# Reading a minibinder interface through its mutations

The target is a dienelactone hydrolase domain-containing protein from Pucciniales.

Target sequence: MACDDQCLSGVIHQGEALGKFETLNDVKVYSFTPSDAHPHKAILVLPDVFGVELKNVQMITDQLAKKVGVSAYLIDYLNGDPIPEDGMNGGTNFSVPDWFKKHGPEQTRPPLDKAIEALKAKGFTDFAAVGYCFGGKYVFNLAQENGLKVGATSHPSLLENPKDIEKLLKSSHAPILINSCETDGQFPIEFQRVTDEILGDGKYKPGYKRNYYPGASHGFGCRADLDNPSEKKAFNESTDEIISWFKTHLMTSTK

Starting minibinder: MRLEELFEEFKRLHREGKLPAPDEELLQVSLFIAMMVDAKRRNPKVNEEVFARQAREFMEEVKNQ

A model of the two together, with the target as the first chain:
């Protein structure tokens, strides 16, 4: 086991991953393909800083694939170098600032783009993406570049208020779902309000929905404390909302 | 010093235009500090002094560009 309860503050969820690791254009991915998967549509899962080895996000990847009815790919765009479990304990000689210097867009986009190119070469034409925390920025970037049929984020990080929202409005054709919460320094209530002002009330023609989960904190989408009722509710409902969003905008769209 | 106060100071300096580093780097500093605050909230036994030292060092780097 890569982490014990003290490394991640006890938020490793119960269950087992059903998918497999493979390599696409020299990029590690975790994937699950249900037996009834659509042959040309895929979900990209963009993890937080703890990467593709976290069992929680592997199990989410499985669930999204099964429930939506497509292949799903959890992409290692961290180049095999996620933040280690003990890097968040304060008791190691791990430098999180140095880690961020090695994981900017110049380091993360090449492997992300190579994995997507490999998937296109396998015959995939329509992509959904969901991003958690760190991965939320890359969902926005892919949508702004019109590389997605549909996007979703939970507790997104690294978004510039308001510039990234305005850029989405001007350039993207992808419907966007944002799952947000009460306690989040990276996507605080004020930024949530600004986002609604820019994208809401039909202003973002492709479609915009934002959910709000009171009592939840940043990380609820993949590292929720399931012994906390508000976090458990936020985790389960936000995952169901992503599934519903992708069913609507990935599976029923003819565009 | 408390991580929450460092985070509020960082956000204030950013709003006031007193941080010369590129926006992408400033967002990374913000995420780092937010992650440390969250880690402290989730596990009161974490060594906050290490987090505070790393936060101060990162903030100094972005102030001195």
């Amino acid at each position: 086991m890569a982490c014990d309860d003290q490394c991640l503050s006890g938020v490793i969820h119960q269950g087992e991953a059903l998918g497999k690791f493979e390599t696409l254009n020299d990029v590690k991915v975790y994937s699950f393909t249900p037996s009834d998967a659509h042959p040309h549509k895929a979900i990209l899962v963009l993890p937080d800083v703890f990467g593709v080895e976290l069992k929680n996000v592997q199990m989410i990847t499985d669930q999204l694939a099964k429930k939506v009815g497509v292949s799903a790919y959890l992409i290692d765009y961290l180049n095999g170098d996620p933040i280690p479990e003990d890097g968040m304990n304060g008791g190691t000689n791990f430098s999180v600032p140095d880690w961020f210097k090695k994981h900017g867009p110049e380091q993360t986009r090449p492997p992300l783009d190579k994995a997507i190119e490999a998937l296109k070469a396998k015959g995939f034409t329509d992509f959904a993406a969901v991003g958690y925390c760190f991965g939320g920025k890359y969902v926005f970037n892919l949508a702004q570049e019109n590389g997605l049929k549909v996007g979703a984020t939970s507790h997104p990080s690294l978004l510039e208020n308001p510039k990234d929202i305005e850029k989405l409005l001007k350039s993207s054709h992808a419907p966007i779902l944002i799952n947000s919460c009460e306690t989040d320094g990276q996507f605080p209530i004020e930024f949530q309000r600004v986002t609604d002002e820019i994208l809401g009330d039909g202003k973002y023609k492709p479609g915009y929905k934002r959910n709000y989960y009171p009592g939840a904190s940043h990380g609820f989408g993949c590292r929720a404390d399931l012994d906390n009722p508000s976090e458990k509710k936020a985790f389960n409902e936000s995952t169901d909302e992503i599934i519903s969003w992708f069913k609507t905008h990935l599976m029923t769209s003819t565009k | 010093m408390r991580l929450e106060e460092l985070f509020e100071e960082f956000k204030r300096l950013h709003r006031e235009g007193k941080l010369p580093a590129p926006d992408e780097e400033l967002l990374q500093v913000s995420l780092f500090i937010a992650m440390m605050v969250d880690a402290k909230r989730r596990n009161p036994k974490v060594n906050e002094e290490v987090f505070a030292r790393q936060a101060r060092e990162f903030m100094e780097e972005v102030k001195n560009q």

All structures here are predicted, and each mutation's effect comes from comparing computed interfaces, not from measurement.

## 1. R42K

Binder R42, in helix 2, hydrogen-bonds to the backbone of target H218 and R223, close to the positive charge of R223. Replacing it with lysine is predicted to be neutral, so the starting design remains the parent. K42 loses those bonds and still sits near the like charge, which suggests that the arginine's bonds contribute little on balance.

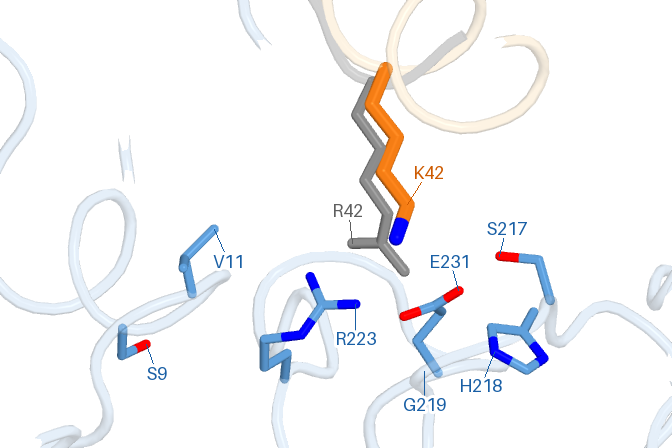
R42K near target S217, H218 and R223, with the old side chain in gray, the new one in orange and target residues in blue. These views use one predicted model apiece and draw its polar contacts as dashes; the text follows the consensus of the predictions, so the two can differ.

## 2. L27F

Binder L27, in helix 2, lies against target L158, L159 and E160. With phenylalanine here, predicted affinity is about the same, and the parent is kept. The ring covers the same stretch of loop, so either hydrophobic side chain seems to serve. Elsewhere the binder gains contacts with target G185, S217 and H218, while its F32 loses touch with target F100.

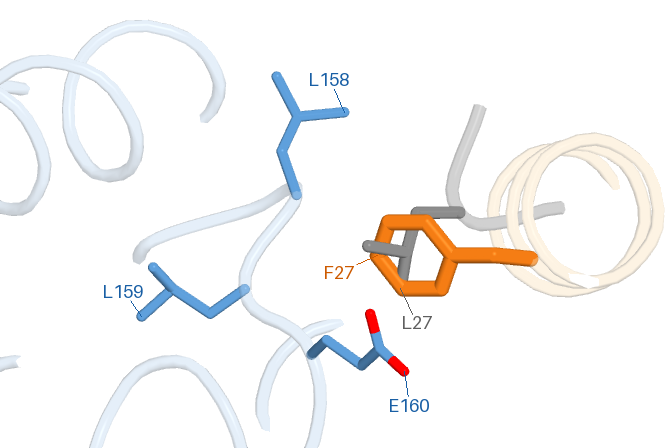
L27F beside target L158, L159 and E160.

## 3. Q54Y

In helix 3, binder Q54 hydrogen-bonds to the backbone of target F94 and rests against P97. Tyrosine is disfavored by the calculation. The variant cannot be placed reliably on the target, so its contacts are unknown. A rigid ring may fit poorly where the slimmer glutamine approaches the target backbone.

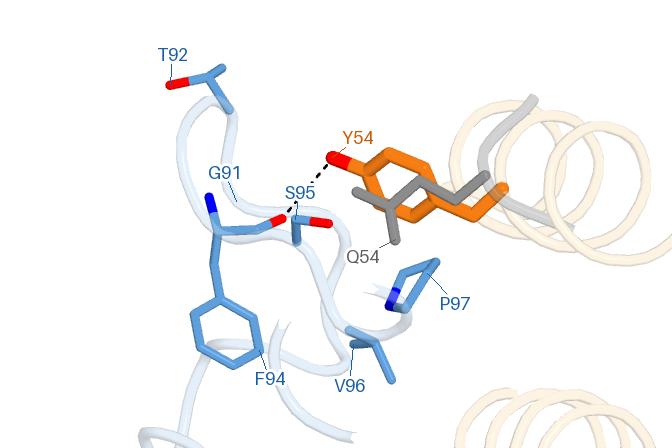
Q54Y with target F94, S95, V96 and P97.

## 4. M36F

Binder M36, in helix 2, meets target M88. The calculation shows no real preference between methionine and phenylalanine, and M36 stays. F36 only grazes M88, suggesting that close packing here is dispensable, at least while the side chain remains nonpolar.

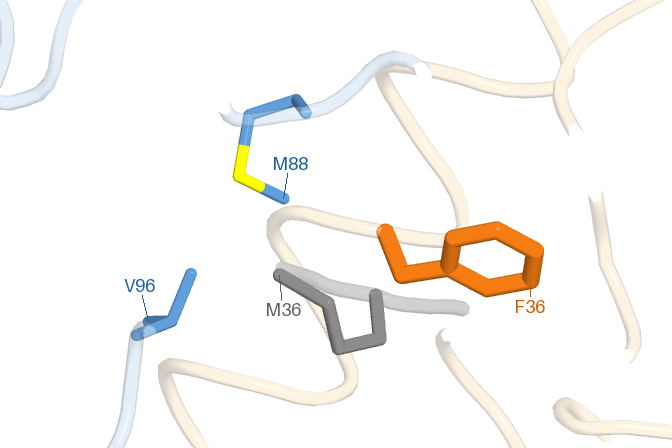
M36F near target M88 and V96.

## 5. F32E

Binder F32 extends from helix 2 onto V96, P97 and F100, the nonpolar face of a target helix. Glutamate is predicted to be strongly deleterious, and no dependable binding arrangement emerges. The likely cost is twofold: the ring's packing disappears, and a charge faces a surface that cannot replace its surrounding water.

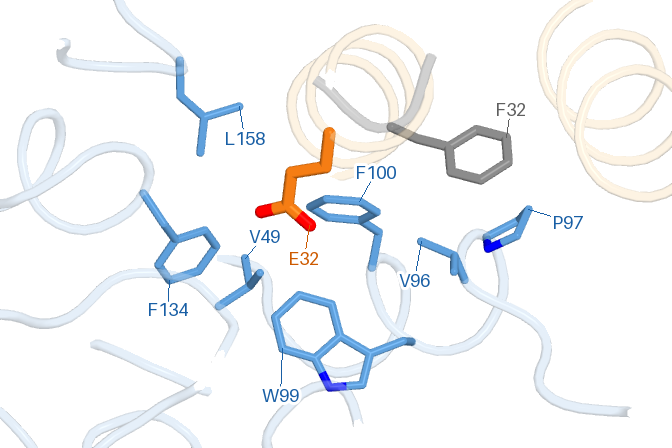
F32E laid onto the parent's pose, with target V96, P97 and F100.

## 6. Q28F+Q54I

Binder Q28, in helix 2, touches target F100, while binder Q54 contacts target P97 and the F94 backbone. When both glutamines become hydrophobic, predicted affinity is lower. The binder's placement is uncertain, and neither mutation can be blamed alone. Adding nonpolar side chains beside a nonpolar patch is evidently no guarantee of a better fit.

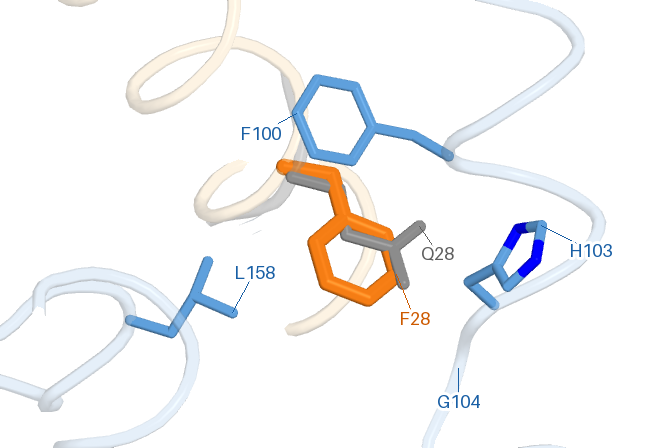
The Q28F mutation with target F100, H103, G104 and L158.

## 7. R41S+V46T

Binder R41, in helix 2, just brushes target T183 and S217, and binder V46, in the following loop, leans on target N89. The change to serine and threonine is disfavored by the calculation, leaving no trustworthy model of the complex. The parent's modest contacts do not explain the loss or show which mutation causes it.

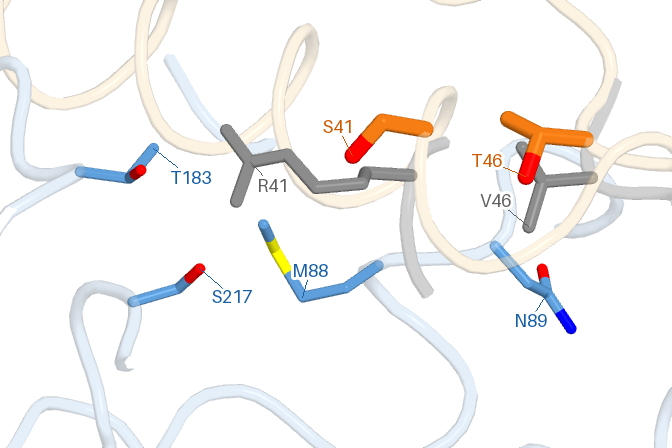
R41S+V46T with target M88, N89, T183 and S217.

## 8. M36R

This variant puts arginine in place of binder M36, the neighbor of target M88. Predicted affinity is much lower, and the bound position is unresolved. Since phenylalanine is tolerated with little contact, the trouble probably lies in bringing a charge to a nonpolar spot, more than in losing methionine.

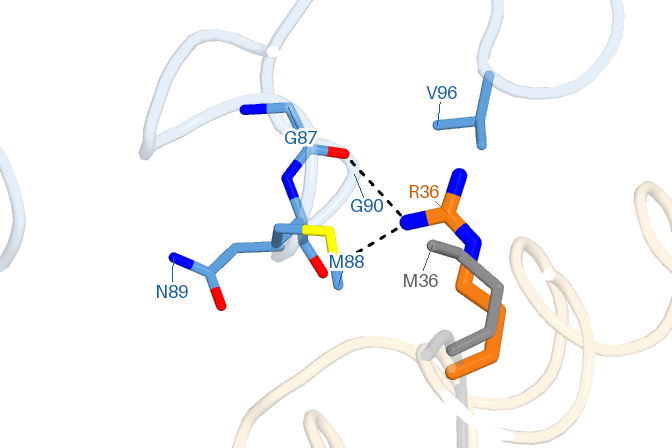
M36R beside target M88, N89 and V96.

## 9. F32L+Q54K

Binder F32 and Q54 both touch target P97, with the former also covering target V96 and F100 and the latter bonding to the F94 backbone. Leucine and lysine together are strongly disfavored by the calculation. No reliable complex is available to inspect. Leucine may be too small to replace the ring, but lysine could also contribute to the loss.

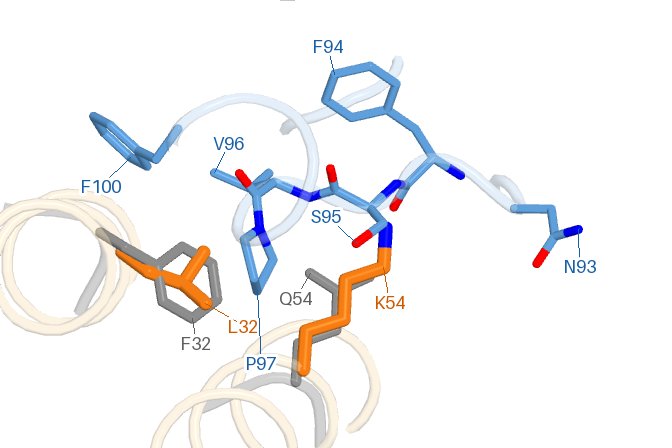
F32L+Q54K laid onto the parent's pose, with target F94, V96, P97 and F100.

## 10. M35V+Q54I

Binder M35 reaches from helix 2 to target V49, M88 and F100, and binder Q54 lies by target F94 and P97. This pair of mutations is predicted to be deleterious, with no well-defined placement. Valine has less reach than methionine, and both new residues branch near the backbone, which can be awkward in helices. Their separate effects are unknown.

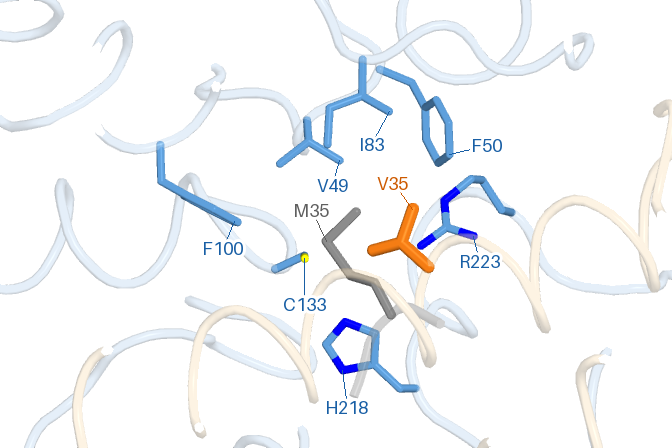
The M35V mutation with target V49, F50 and F100.

## 11. F58W

Binder F58, in helix 3, sits against target P97 and F100. With tryptophan, predicted affinity is much higher, and this variant becomes the parent. W58 keeps those contacts and extends to target K101, while binder Q28 gains a hydrogen bond to the backbone of target F100. The larger ring probably covers the target helix more fully and may help seat neighboring side chains.

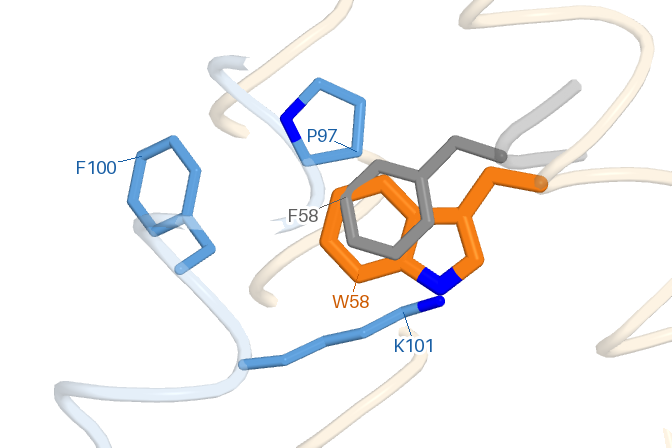
F58W against target P97, F100 and K101.

## 12. D23I

Binder D23, in helix 2, holds its negative charge close to that of target E160. Isoleucine is predicted to be beneficial and joins F58W in the parent. I23 rests against E160, and binder F7, in helix 1, now touches target G185. Relief of charge repulsion is the likely reason, and the methylene groups of a glutamate can also offer isoleucine some nonpolar surface.

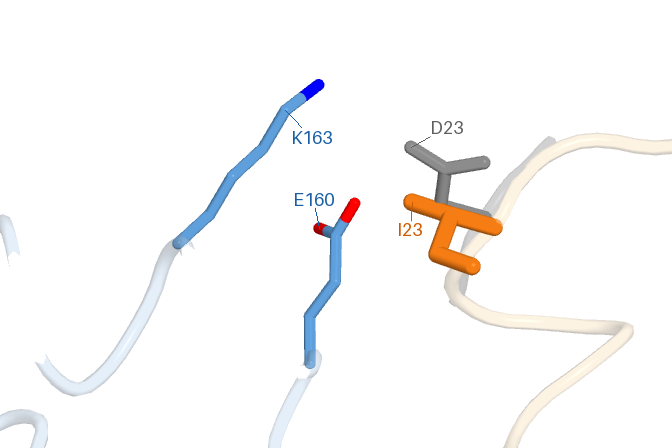
D23I near target E160 and K163.

## 13. L31K+M35V

Binder L31, in helix 2, nestles among target F100, S157, L158 and Q186. One turn along, binder M35 contacts target M88 and F100. Substituting lysine and valine is strongly disfavored by the calculation, and the new contacts cannot be determined. Burying lysine's charge is a plausible cost, but M35V also appears in an earlier disfavored pair, and neither mutation is tested alone.

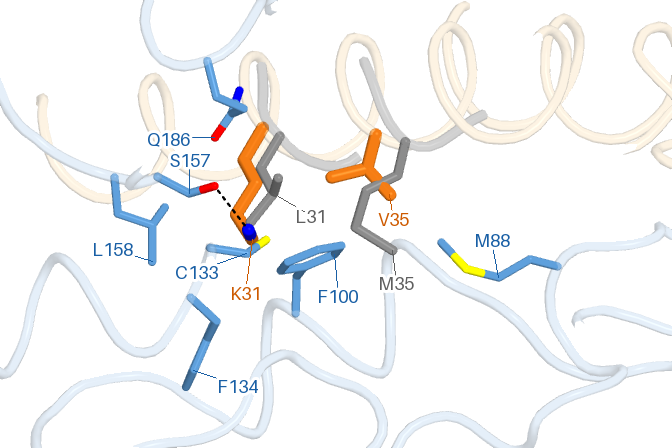
L31K+M35V among target M88, F100, S157, L158 and Q186.

## 14. F51N

Binder F51, in helix 3, lies across the target loop at M88, N89 and G90. Predicted affinity falls sharply with asparagine, and the binder has no convincing docked position. Glycine leaves a loop's backbone accessible to a flat ring, and a small polar side chain probably cannot cover the same area.

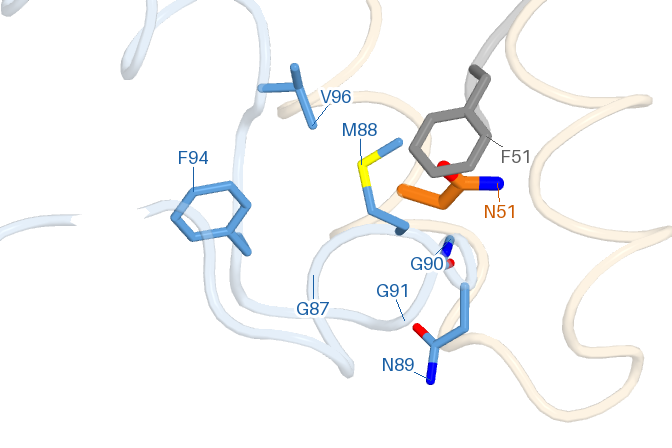
F51N laid onto the parent's pose, with target M88, N89 and G90.

## 15. F32Q

Glutamine now replaces binder F32, the ring against target V96, P97 and F100. The mutation is predicted to be strongly deleterious, leaving the complex poorly defined. Glutamine resembles glutamate without the charge, so charge alone is unlikely to explain F32E. Loss of a large hydrophobic surface fits both results, as well as the pair containing F32L.

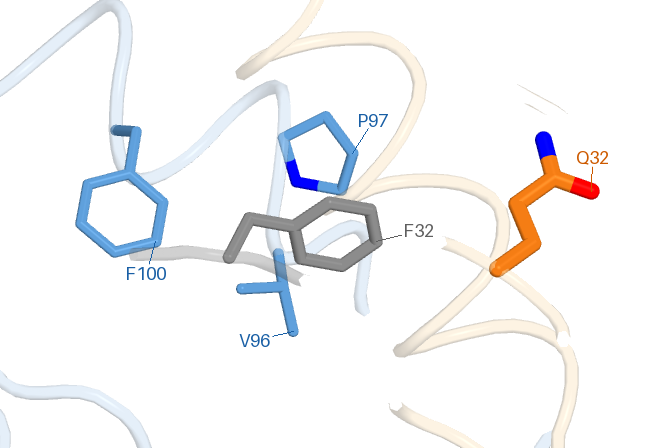
F32Q laid onto the parent's pose, facing target V96, P97 and F100.

## 16. A34S+R42K

Binder A34, in helix 2, makes only glancing contact with target Q186, while binder R42 bonds to the backbone of target H218 and R223. The double mutation is favored by the calculation, and both changes pass into the parent.

S34 fits against target G185 and hydrogen-bonds to Q186. K42 hydrogen-bonds to target S217 and the H218 backbone, and is no longer close to the charge of R223. Binder E24 also gains a salt bridge with target K137. The neutral result for R42K alone hints that serine matters, but the parent and the lysine's contacts differ here, so the credit stays with the pair.

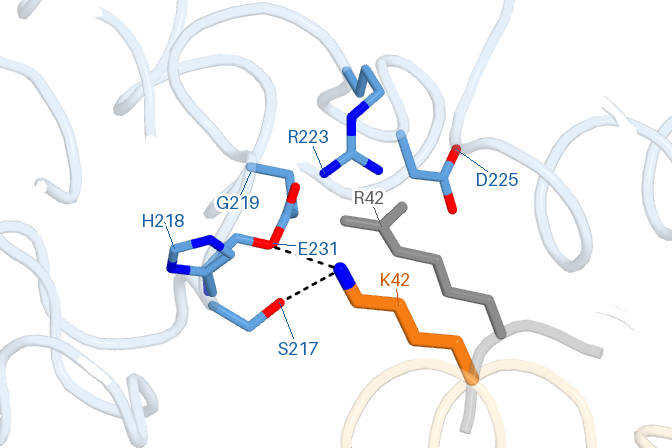
The R42K mutation with target S217, H218 and R223.

## 17. N43I

Binder N43, in the loop after helix 2, has no consistent contact with the target. Predicted affinity is lower with isoleucine, so N43 is retained. I43 reaches target C7, but binder V46 loses its contact with target N89. The mutation may shift the binder loop, trading a useful contact for a poorer one.

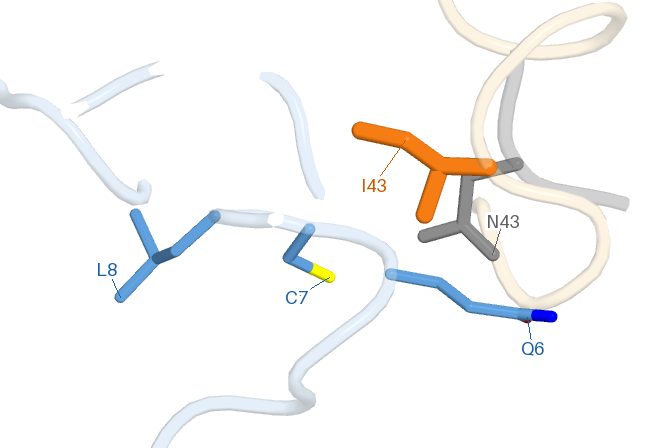
N43I near target Q6, C7 and L8.

## 18. S34R

Binder S34 touches target G185 and hydrogen-bonds to Q186. Arginine here is strongly disfavored by the calculation. R34 still meets G185 but lacks the bond to Q186. Binder S30 also loses a backbone hydrogen bond with Q186, and binder K42 loses its bonds to target S217 and H218. Since alanine and serine both fit, arginine is probably too bulky and displaces this side of the helix.

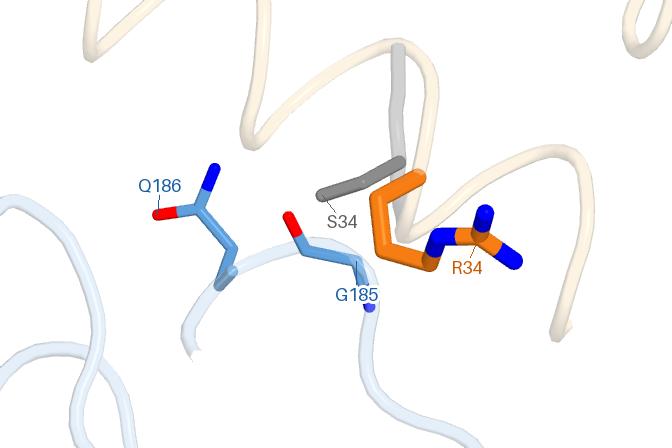
S34R beside target G185 and Q186.

## What this target wants from a binder

The best design is variant 16, which carries D23I+A34S+R42K+F58W. Its predicted affinity is much higher than that of the starting design, and its interface is modelled with confidence.

Final sequence: MRLEELFEEFKRLHREGKLPAPIEELLQVSLFISMMVDAKRKNPKVNEEVFARQAREWMEEVKNQ

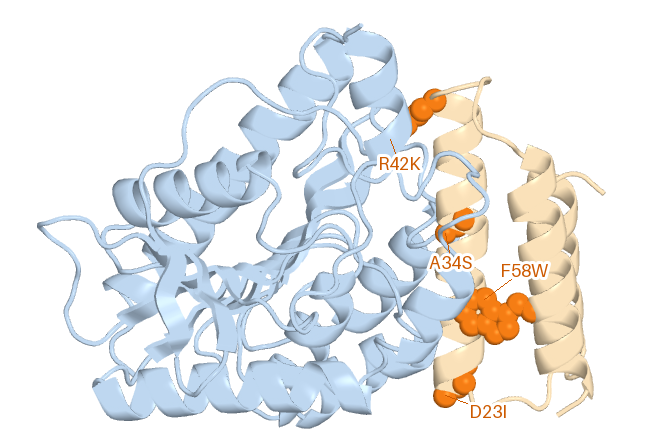
The whole final complex, with the target in pale blue, the binder in pale orange and the side chains of D23I+A34S+R42K+F58W as orange spheres.

The predictions favor broad hydrophobic coverage of the target helix bearing V96, P97 and F100, with phenylalanine at binder position 32 and tryptophan at 58. They also favor keeping binder F51 over the target loop from M88 to G90. Binder L31 and M35 complete this nonpolar center, although the evidence for them comes only from paired mutations. Binder positions 27 and 36 are more forgiving, accepting phenylalanine without gain.

Around that center, the predictions favor isoleucine over aspartate at binder position 23, beside target E160. They also favor a small serine at 34, bonding to target Q186, together with lysine at 42, near target S217 and H218. Binder E24 and E61 form modelled salt bridges with target K137 and K101, though neither is tested by mutation. Binder Q54 is best retained, since every variant that replaces it is disfavored.

The calculations argue against polar replacements for binder F32 and F51, a positive charge at 36, a bulky side chain at 34, and isoleucine at loop position 43, where a new contact comes at the expense of an existing one.